How does a small protein grip a surface that mixes opposite charges, polar loops and exposed backbone? Polar groups give up water as they enter an interface, so each needs a suitable partner in return. That is the problem posed here by an N-acetyltransferase domain-containing protein, which we approach with a 67-residue minibinder. All structures and binding effects below are computed, not measured in a laboratory.

Target sequence: MSRTIPTINTHRLTLRGMRAEDFNRFAEIWAMPEVVKYIDKEPWPRGKAWDAFLKHAGHWQITGFGQWAILRHRAPEMSGQVGFFYGKRGLGADFDDAAEAGWVLAPDAHGQGYATEAVSAAHDWFDRVITGRLVCMIDPRNTGSLTLAEQMGYALMREVSYQGSPVRLFERKGPPQ

Starting binder: SVKERIYDAVDDIFEEYGKIPNYKVKSLEYDEESEILYLYMRNKDDPKKIKRYRFRYIDGKYVLIGE

Here is the predicted structure of the unmutated complex.
């Protein structure tokens, strides 16, 4: 990388830039049906995972923010990812022009408060370093992510159809009180 | 390694600084060029108020060197 991606440490997690050696685990995570359930129609083939992996690096280089790998302290491999990006989804300027947040965890990391810990740390960094309005898009069946978005200060914008599925669009003007 | 040094220090640093009134510990962020470990804390009542503490690894532990 031509610029250093920040490394963020919490009680139990490290958020760091993805490295070449992460790709096999990255691809494994996105190949899990449980991971893509509320995001895409099918688990990702390896080529699609590679394209996304490269896009993550490019986003950091071009904009100064992007996706972190989530690692449990002392664990050998990533448990998920969290970060910010421009989606360019064609959902209106109020959505498309803001940075979008996203997060996923492998199933063995669920139910332990790791998503909350990672997402909170990432948003704290964003509010300190980048600042500004954030958006996110969440499948209404994904009740865990809906709860987490509310905790981070996201408020409902509208519900739309995106690629044949209902999704809720949210905005966040700043840190919650 | 640097990551192991940080992992060894995180609980102690967060416990000590978590005692500071009206602030919540948020993260430890390491800068490889300066070798400084930054602690960030955010005010519980005003999210725009942030405290930063700087540490350097000296004689086997991270030692506070400033804000």
């Amino acid at each position: 990388m031509s610029r250093t991606i920040p490394t963020i440490n919490t009680h139990r997690l490290t958020l760091r830039g993805m490295r070449a050696e992460d790709f096999n685990r990255f691809a494994e995570i996105w190949a899990m049906p449980e991971v893509v359930k509320y995001i895409d129609k099918e688990p990702w083939p390896r080529g699609k995972a590679w394209d996304a992996f490269l896009k993550h690096a490019g986003h950091w280089q071009i904009t100064g923010f992007g996706q972190w790998a989530i690692l449990r302290h002392r664990a050998p491999e990533m448990s998920g990812q969290v970060g910010f990006f421009y989606g360019k989804r064609g959902l209106g300027a109020d959505f498309d022009d803001a940075a979008e947040a996203g997060w996923v965890l492998a199933p063995d990391a669920h139910g332990q408060g790791y998503a909350t810990e990672a997402v909170s740390a990432a948003h704290d960094w964003f509010d300190r370093v980048i600042t500004g309005r954030l958006v996110c898009m969440i499948d209404p069946r994904n009740t865990g992510s809906l709860t987490l978005a509310e905790q981070m200060g996201y408020a409902l914008m509208r519900e739309v159809s995106y690629q044949g599925s209902p999704v809720r669009l949210f905005e966040r003007k700043g840190p919650p009180q | 390694s640097v990551k192991e040094r940080i992992y060894d220090a995180v609980d102690d640093i967060f416990e000590e600084y978590g005692k500071i009134p009206n602030y919540k510990v948020k993260s430890l962020e390491y800068d490889e060029e300066s070798e400084i470990l930054y602690l960030y804390m955010r005010n519980k009542d005003d999210p725009k108020k942030i405290k930063r503490y700087r540490f350097r690894y000296i004689d086997g532990k991270y030692v506070l060197i400033g804000e």

The binder's first helix lies against target N9 to H11, T14, H73 and R74, while its strands meet target I8, N9, D124 and R128. Substitutions always refer to the binder, and each variant is made from the running best, initially this starting design.

## Variant 1

We begin with V10→K, S27→T, E29→Y and P47→L. Binder V10 and S27 only graze the target, E29 forms a salt bridge with target R128, and P47 rests on target P175 and Q177. Once these substitutions are made, the binder is predicted to bind more loosely.

The binder shifts: its Y29 meets target W125 and V129, its T27 hydrogen-bonds to target D124, and its Y7 leaves target T14 and H73. The new contacts apparently fail to repay those lost.

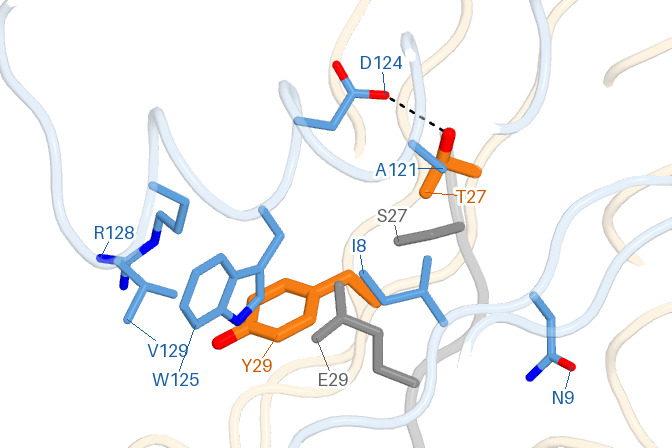
E29→Y and S27→T near target D124, W125 and R128, with old side chains gray, new ones orange and target residues blue. Only one of the repeated predictions is pictured each time, with dashes for its possible hydrogen bonds; the text follows the consensus of the predictions, so the two can differ.

## Variant 2

Y7→I, D8→E, E29→D and I50→V alter a hydrogen bond to target T14, salt bridges to target R74 and R128, and packing against that same R128. The predicted call: much worse.

No reliable bound arrangement emerges. Every charge is preserved, so side-chain shape and reach probably matter.

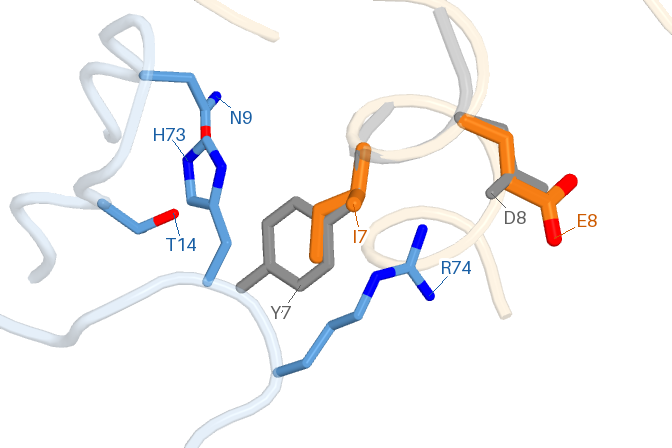
Y7→I and D8→E laid onto the earlier pose, near target T14, H73 and R74.

## Variant 3

Among V10→Q, F14→V, S27→T and S34→T, only the phenylalanine has firm contacts to lose, with target T10 and H11. The set is a large predicted loss for binding.

The binder cannot be placed with confidence. Losing the aromatic surface may contribute, but that change is not isolated.

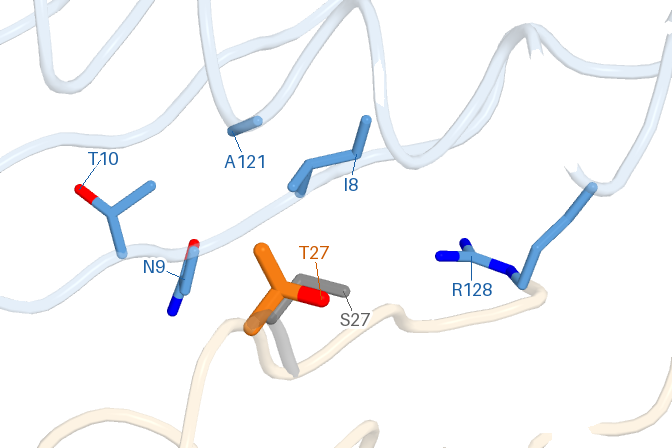
S27→T near target I8, N9 and R128.

## Variant 4

Y7→E, D8→K, V10→Q and R42→K replace, among others, the salt-bridge partners of target R74 and D124. Predicted affinity stands far below that of the running best.

No dependable pose results. Lysine at binder position 8 could repel target R74, although the blame cannot be apportioned.

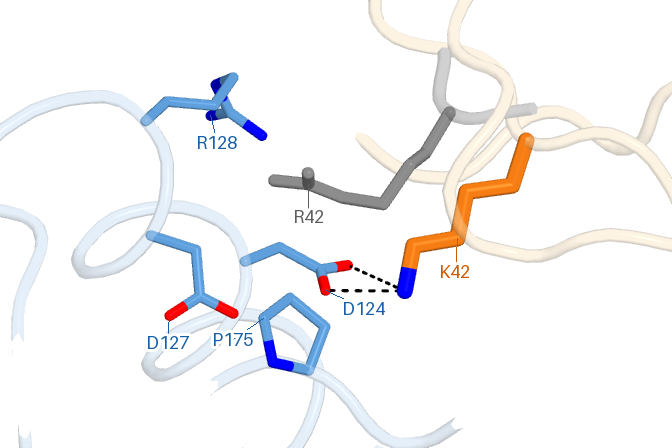
R42→K near target D124 and R128.

## Variant 5

D11→P replaces a helix residue that just brushes target H11. Note that it is expected to weaken the complex greatly.

There is no trustworthy pose to inspect. Proline lacks an amide hydrogen and restricts the backbone, so it may alter the helix in a way this particular sequence tolerates poorly.

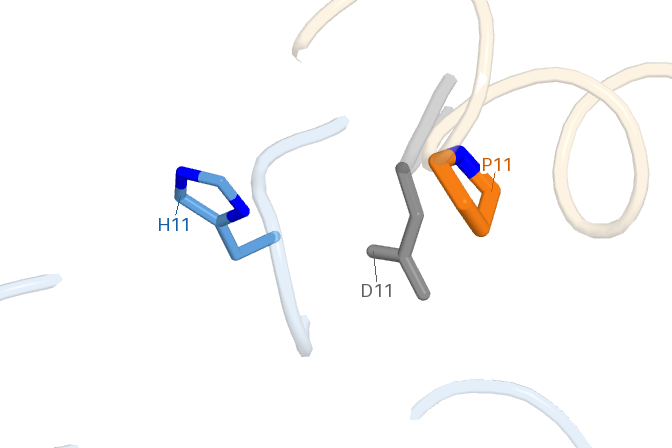
D11→P laid onto the earlier pose, beside target H11.

## Variant 6

S27→Q lengthens a side chain in faint contact with target I8, N9 and R128. Under this substitution, computed affinity moves downward.

The glutamine packs against target I8 and A121 and hydrogen-bonds to the latter's backbone. However, binder L28 loses one hydrogen bond to target N9, and binder R42 loses one to target D124. Accommodating glutamine seems to disturb its neighbours.

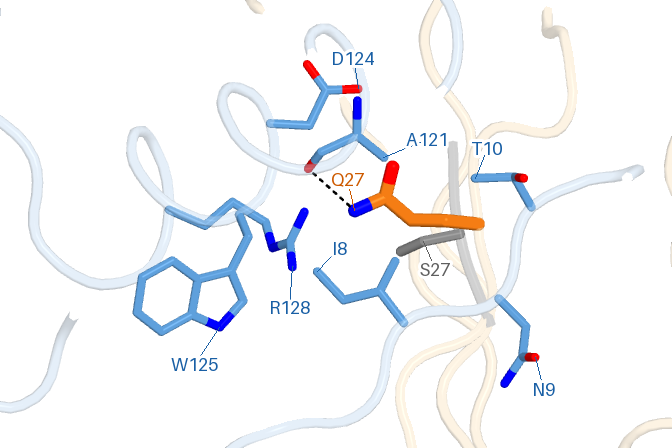
S27→Q near target I8, N9 and A121.

## Variant 7

E29→D shortens the side chain that lies against target I8 and pairs with target R128. Once it is introduced, the binder is predicted to bind far more loosely.

No convincing pose remains. With the same charge but one methylene fewer, aspartate probably lacks the necessary reach.

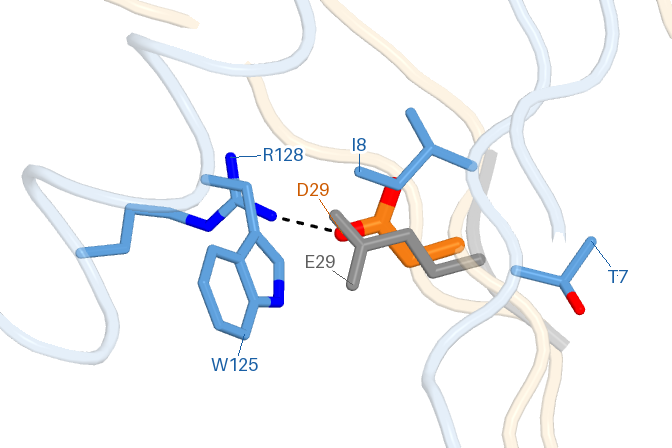
E29→D near target I8 and R128.

## Variant 8

The starting design, still the running best, receives K3→Q, Y7→E, K26→M and L28→A. Binder K3 has no steady contact, Y7 meets target T14, H73 and R74, K26 leans on target D124, and L28 bonds through its backbone to target N9. The predicted call: better, and all four carry forward.

Binder Q3 now hydrogen-bonds to target N9 and T14, while binder E7 engages both the charge and the backbone of target R74. Methionine keeps the packing at position 26, and alanine keeps the backbone pairing at 28. The new polar contacts plausibly help, but the credit belongs to the set.

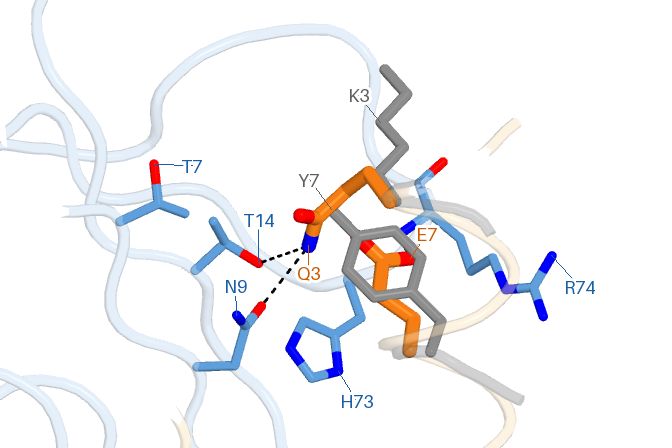
Y7→E and K3→Q near target N9, T14 and R74.

## Variant 9

E29→S removes the carboxylate paired with target R128. This is a predicted loss for binding.

Serine scarcely reaches the target, and binder Y40 also loses a recently acquired hydrogen bond to target R128. The missing salt bridge is the likely cause.

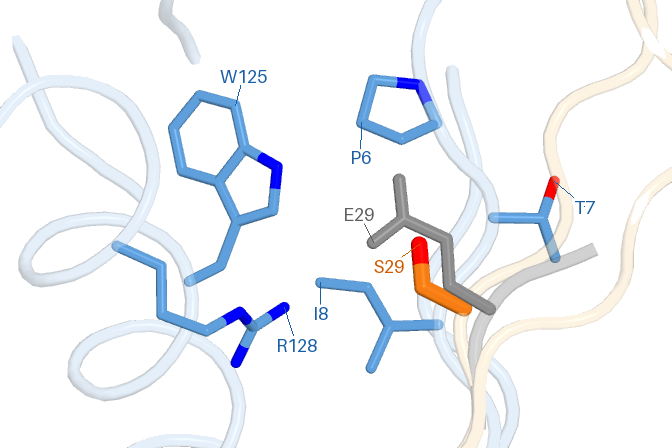
E29→S near target T7, I8 and R128.

## Variant 10

D11→P returns, now replacing an aspartate hydrogen-bonded to target H11. Predicted affinity stands above that of the running best, so proline is kept.

Proline itself hardly contacts target H11, but binder E7 gains a hydrogen bond to target T14. Perhaps a helix adjustment suits this sequence, though the contacts do not fully explain the reversal from variant 5. A substitution's effect depends on its background.

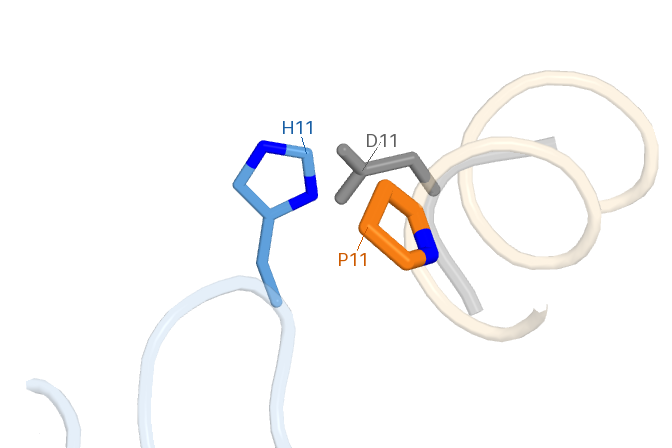
D11→P beside target H11.

## Variant 11

E7→Y restores tyrosine where glutamate hydrogen-bonds to target T14 and the backbone of target R74. Note that this is expected to weaken the complex.

Tyrosine keeps the bond to target T14 and lies against target H73 and R74, but the bond to the arginine's backbone disappears. This single reversal supports glutamate here, plausibly because it better complements the basic loop.

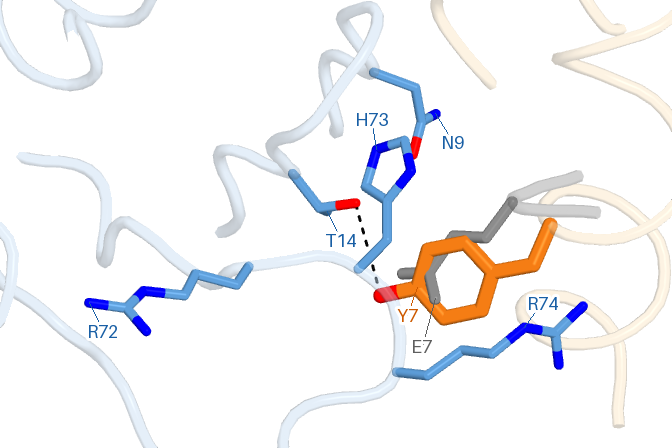
E7→Y near target T14, H73 and R74.

## Variant 12

E29→K reverses the charge beside target I8 and R128. Under this substitution, modelled affinity moves sharply downward.

Lysine only skims target P6, T7 and N9, and the salt bridge is gone. Repulsion from target R128 may explain why it costs more than serine does.

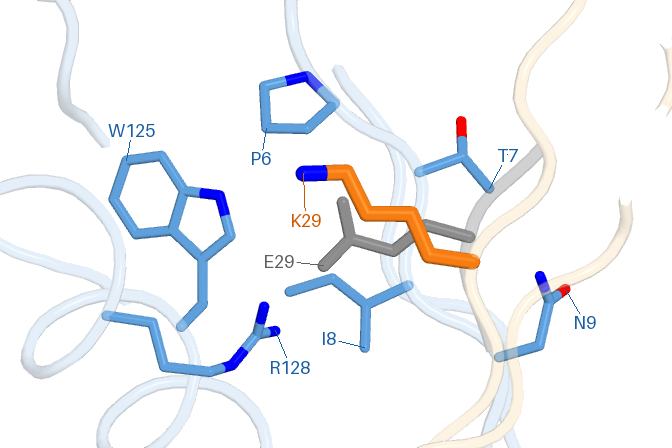
E29→K near target P6, T7 and R128.

## Variant 13

M41→L changes a second-strand residue with no steady target contact. Once it is made, the binder is predicted to bind more tightly, and this becomes the running best.

Leucine makes no steady contact either. However, binder R42 regains its hydrogen bond to the backbone of target D124, and binder I50 again packs against target R128, while binder Y40 loses its bond to that arginine. The benefit is probably indirect, through how the strand sits.

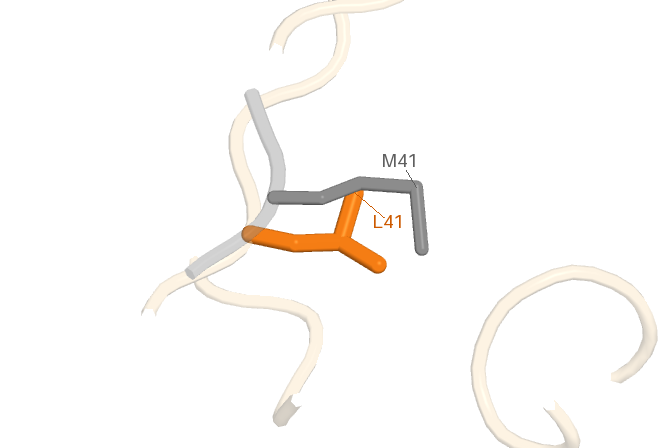
M41→L, with no target residue close enough to draw.

## Variant 14

S27→T adds a methyl group where serine lightly touches target I8, N9, D124 and R128. The predicted call: no real difference, so serine stays.

Threonine packs against target I8 and A121 and hydrogen-bonds to target R128. The contacts do not explain why this brings no gain.

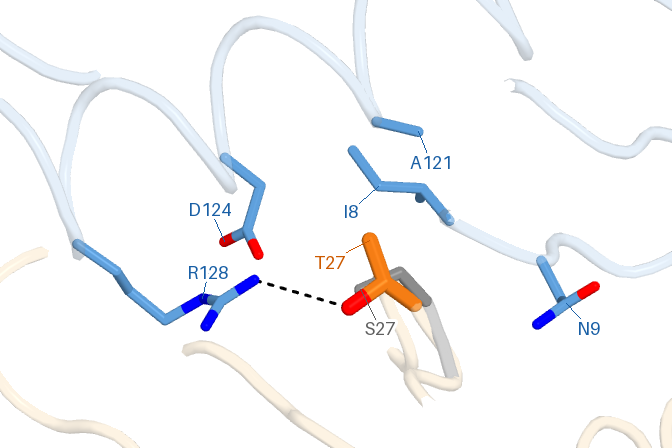
S27→T near target I8, A121 and R128.

## Variant 15

E7→D, S27→N, Y40→R and R42→E come together. Beforehand, binder E7 bonds to target T14 and R74, S27 makes only glancing contacts, Y40 rests on target R128, and R42 pairs with target D124. The combination is a large predicted loss for binding.

The shorter binder D7 loses those hydrogen bonds. Binder R40 takes over the salt bridge to target D124 but sits near target R128, while binder E42 faces target D124. Lost reach and like-charge repulsion probably both contribute.

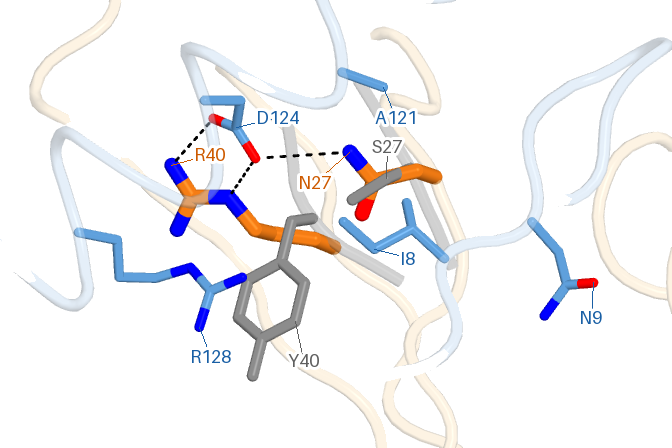
S27→N and Y40→R near target I8, D124 and R128.

## Variant 16

E4→D shortens a side chain resting on target R74. Predicted affinity stands about level with that of the running best, and glutamate is retained.

Aspartate adds a salt bridge to target R74. It may offer little because binder D8 already pairs with that arginine.

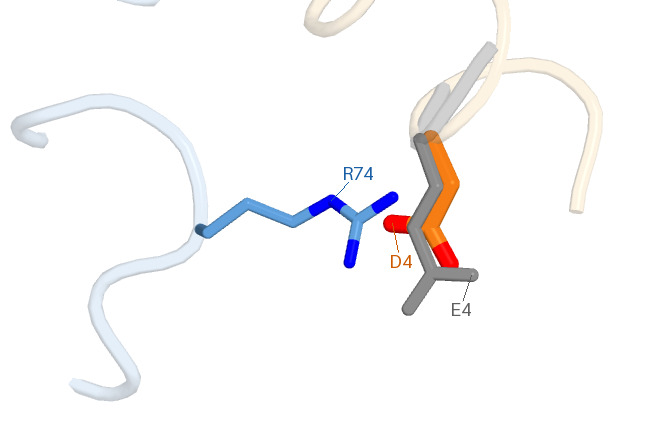
E4→D beside target R74.

## Variant 17

E7→N, V10→Y, F14→D and M26→L alter helix contacts with target T10, H11, T14, H73 and R74, along with strand packing against target S120 and D124. Note that the set is expected to weaken the complex severely.

No reliable pose is found. Replacing a packed aromatic ring with a carboxylate may be costly, but no single cause is isolated.

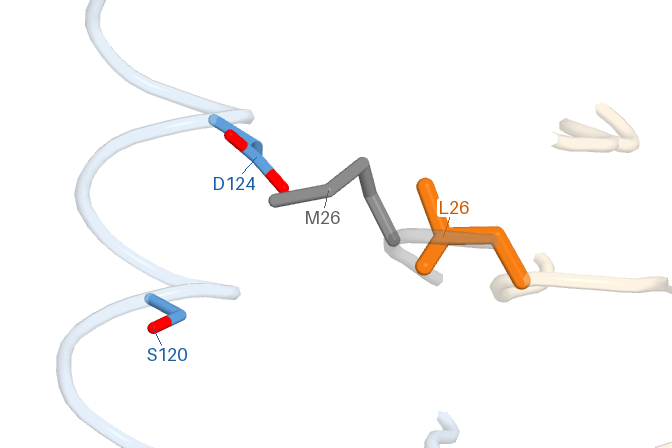
M26→L near target S120 and D124.

## What the predictions favor

The overall best is variant 13, carrying K3→Q, Y7→E, D11→P, K26→M, L28→A and M41→L. Its predicted binding is far better than that of the starting design.

Final binder: SVQERIEDAVPDIFEEYGKIPNYKVMSAEYDEESEILYLYLRNKDDPKKIKRYRFRYIDGKYVLIGE

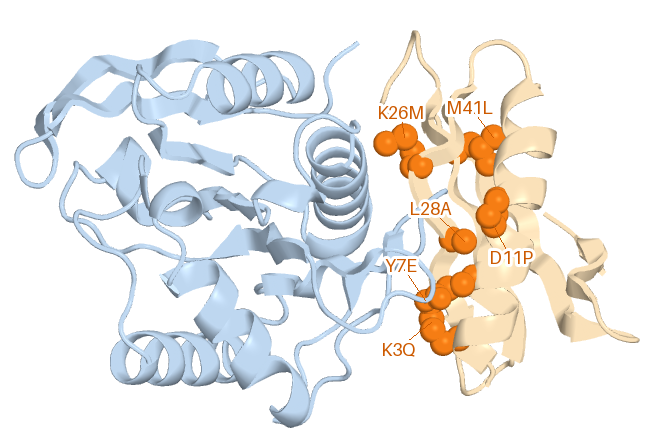
The final complex, with the target pale blue, the binder pale orange and side chains that differ from the start as orange spheres.

The predictions most clearly favor glutamate at binder position 29, facing target R128, where shortening, neutralizing or reversing the charged side chain all hurt. They also favor glutamate over tyrosine at binder position 7, reaching target T14 and R74. Binder L41 and P11 appear to help indirectly, the proline only after variant 8's substitutions.

Other preferences rest on modelled contacts and grouped changes. Binder D8 and R42 supply opposite charges to target R74 and D124, binder Q3 offers an amide to target N9 and T14, and the backbone at binder position 28 pairs with target N9. Binder F14, M26, Y40 and I50 provide aromatic or aliphatic packing, and position 27 does best with a small serine or threonine.

The predictions argue against shortening the two key glutamates, introducing like charges opposite target D124 or R128, and adding a contact at the expense of established hydrogen bonds.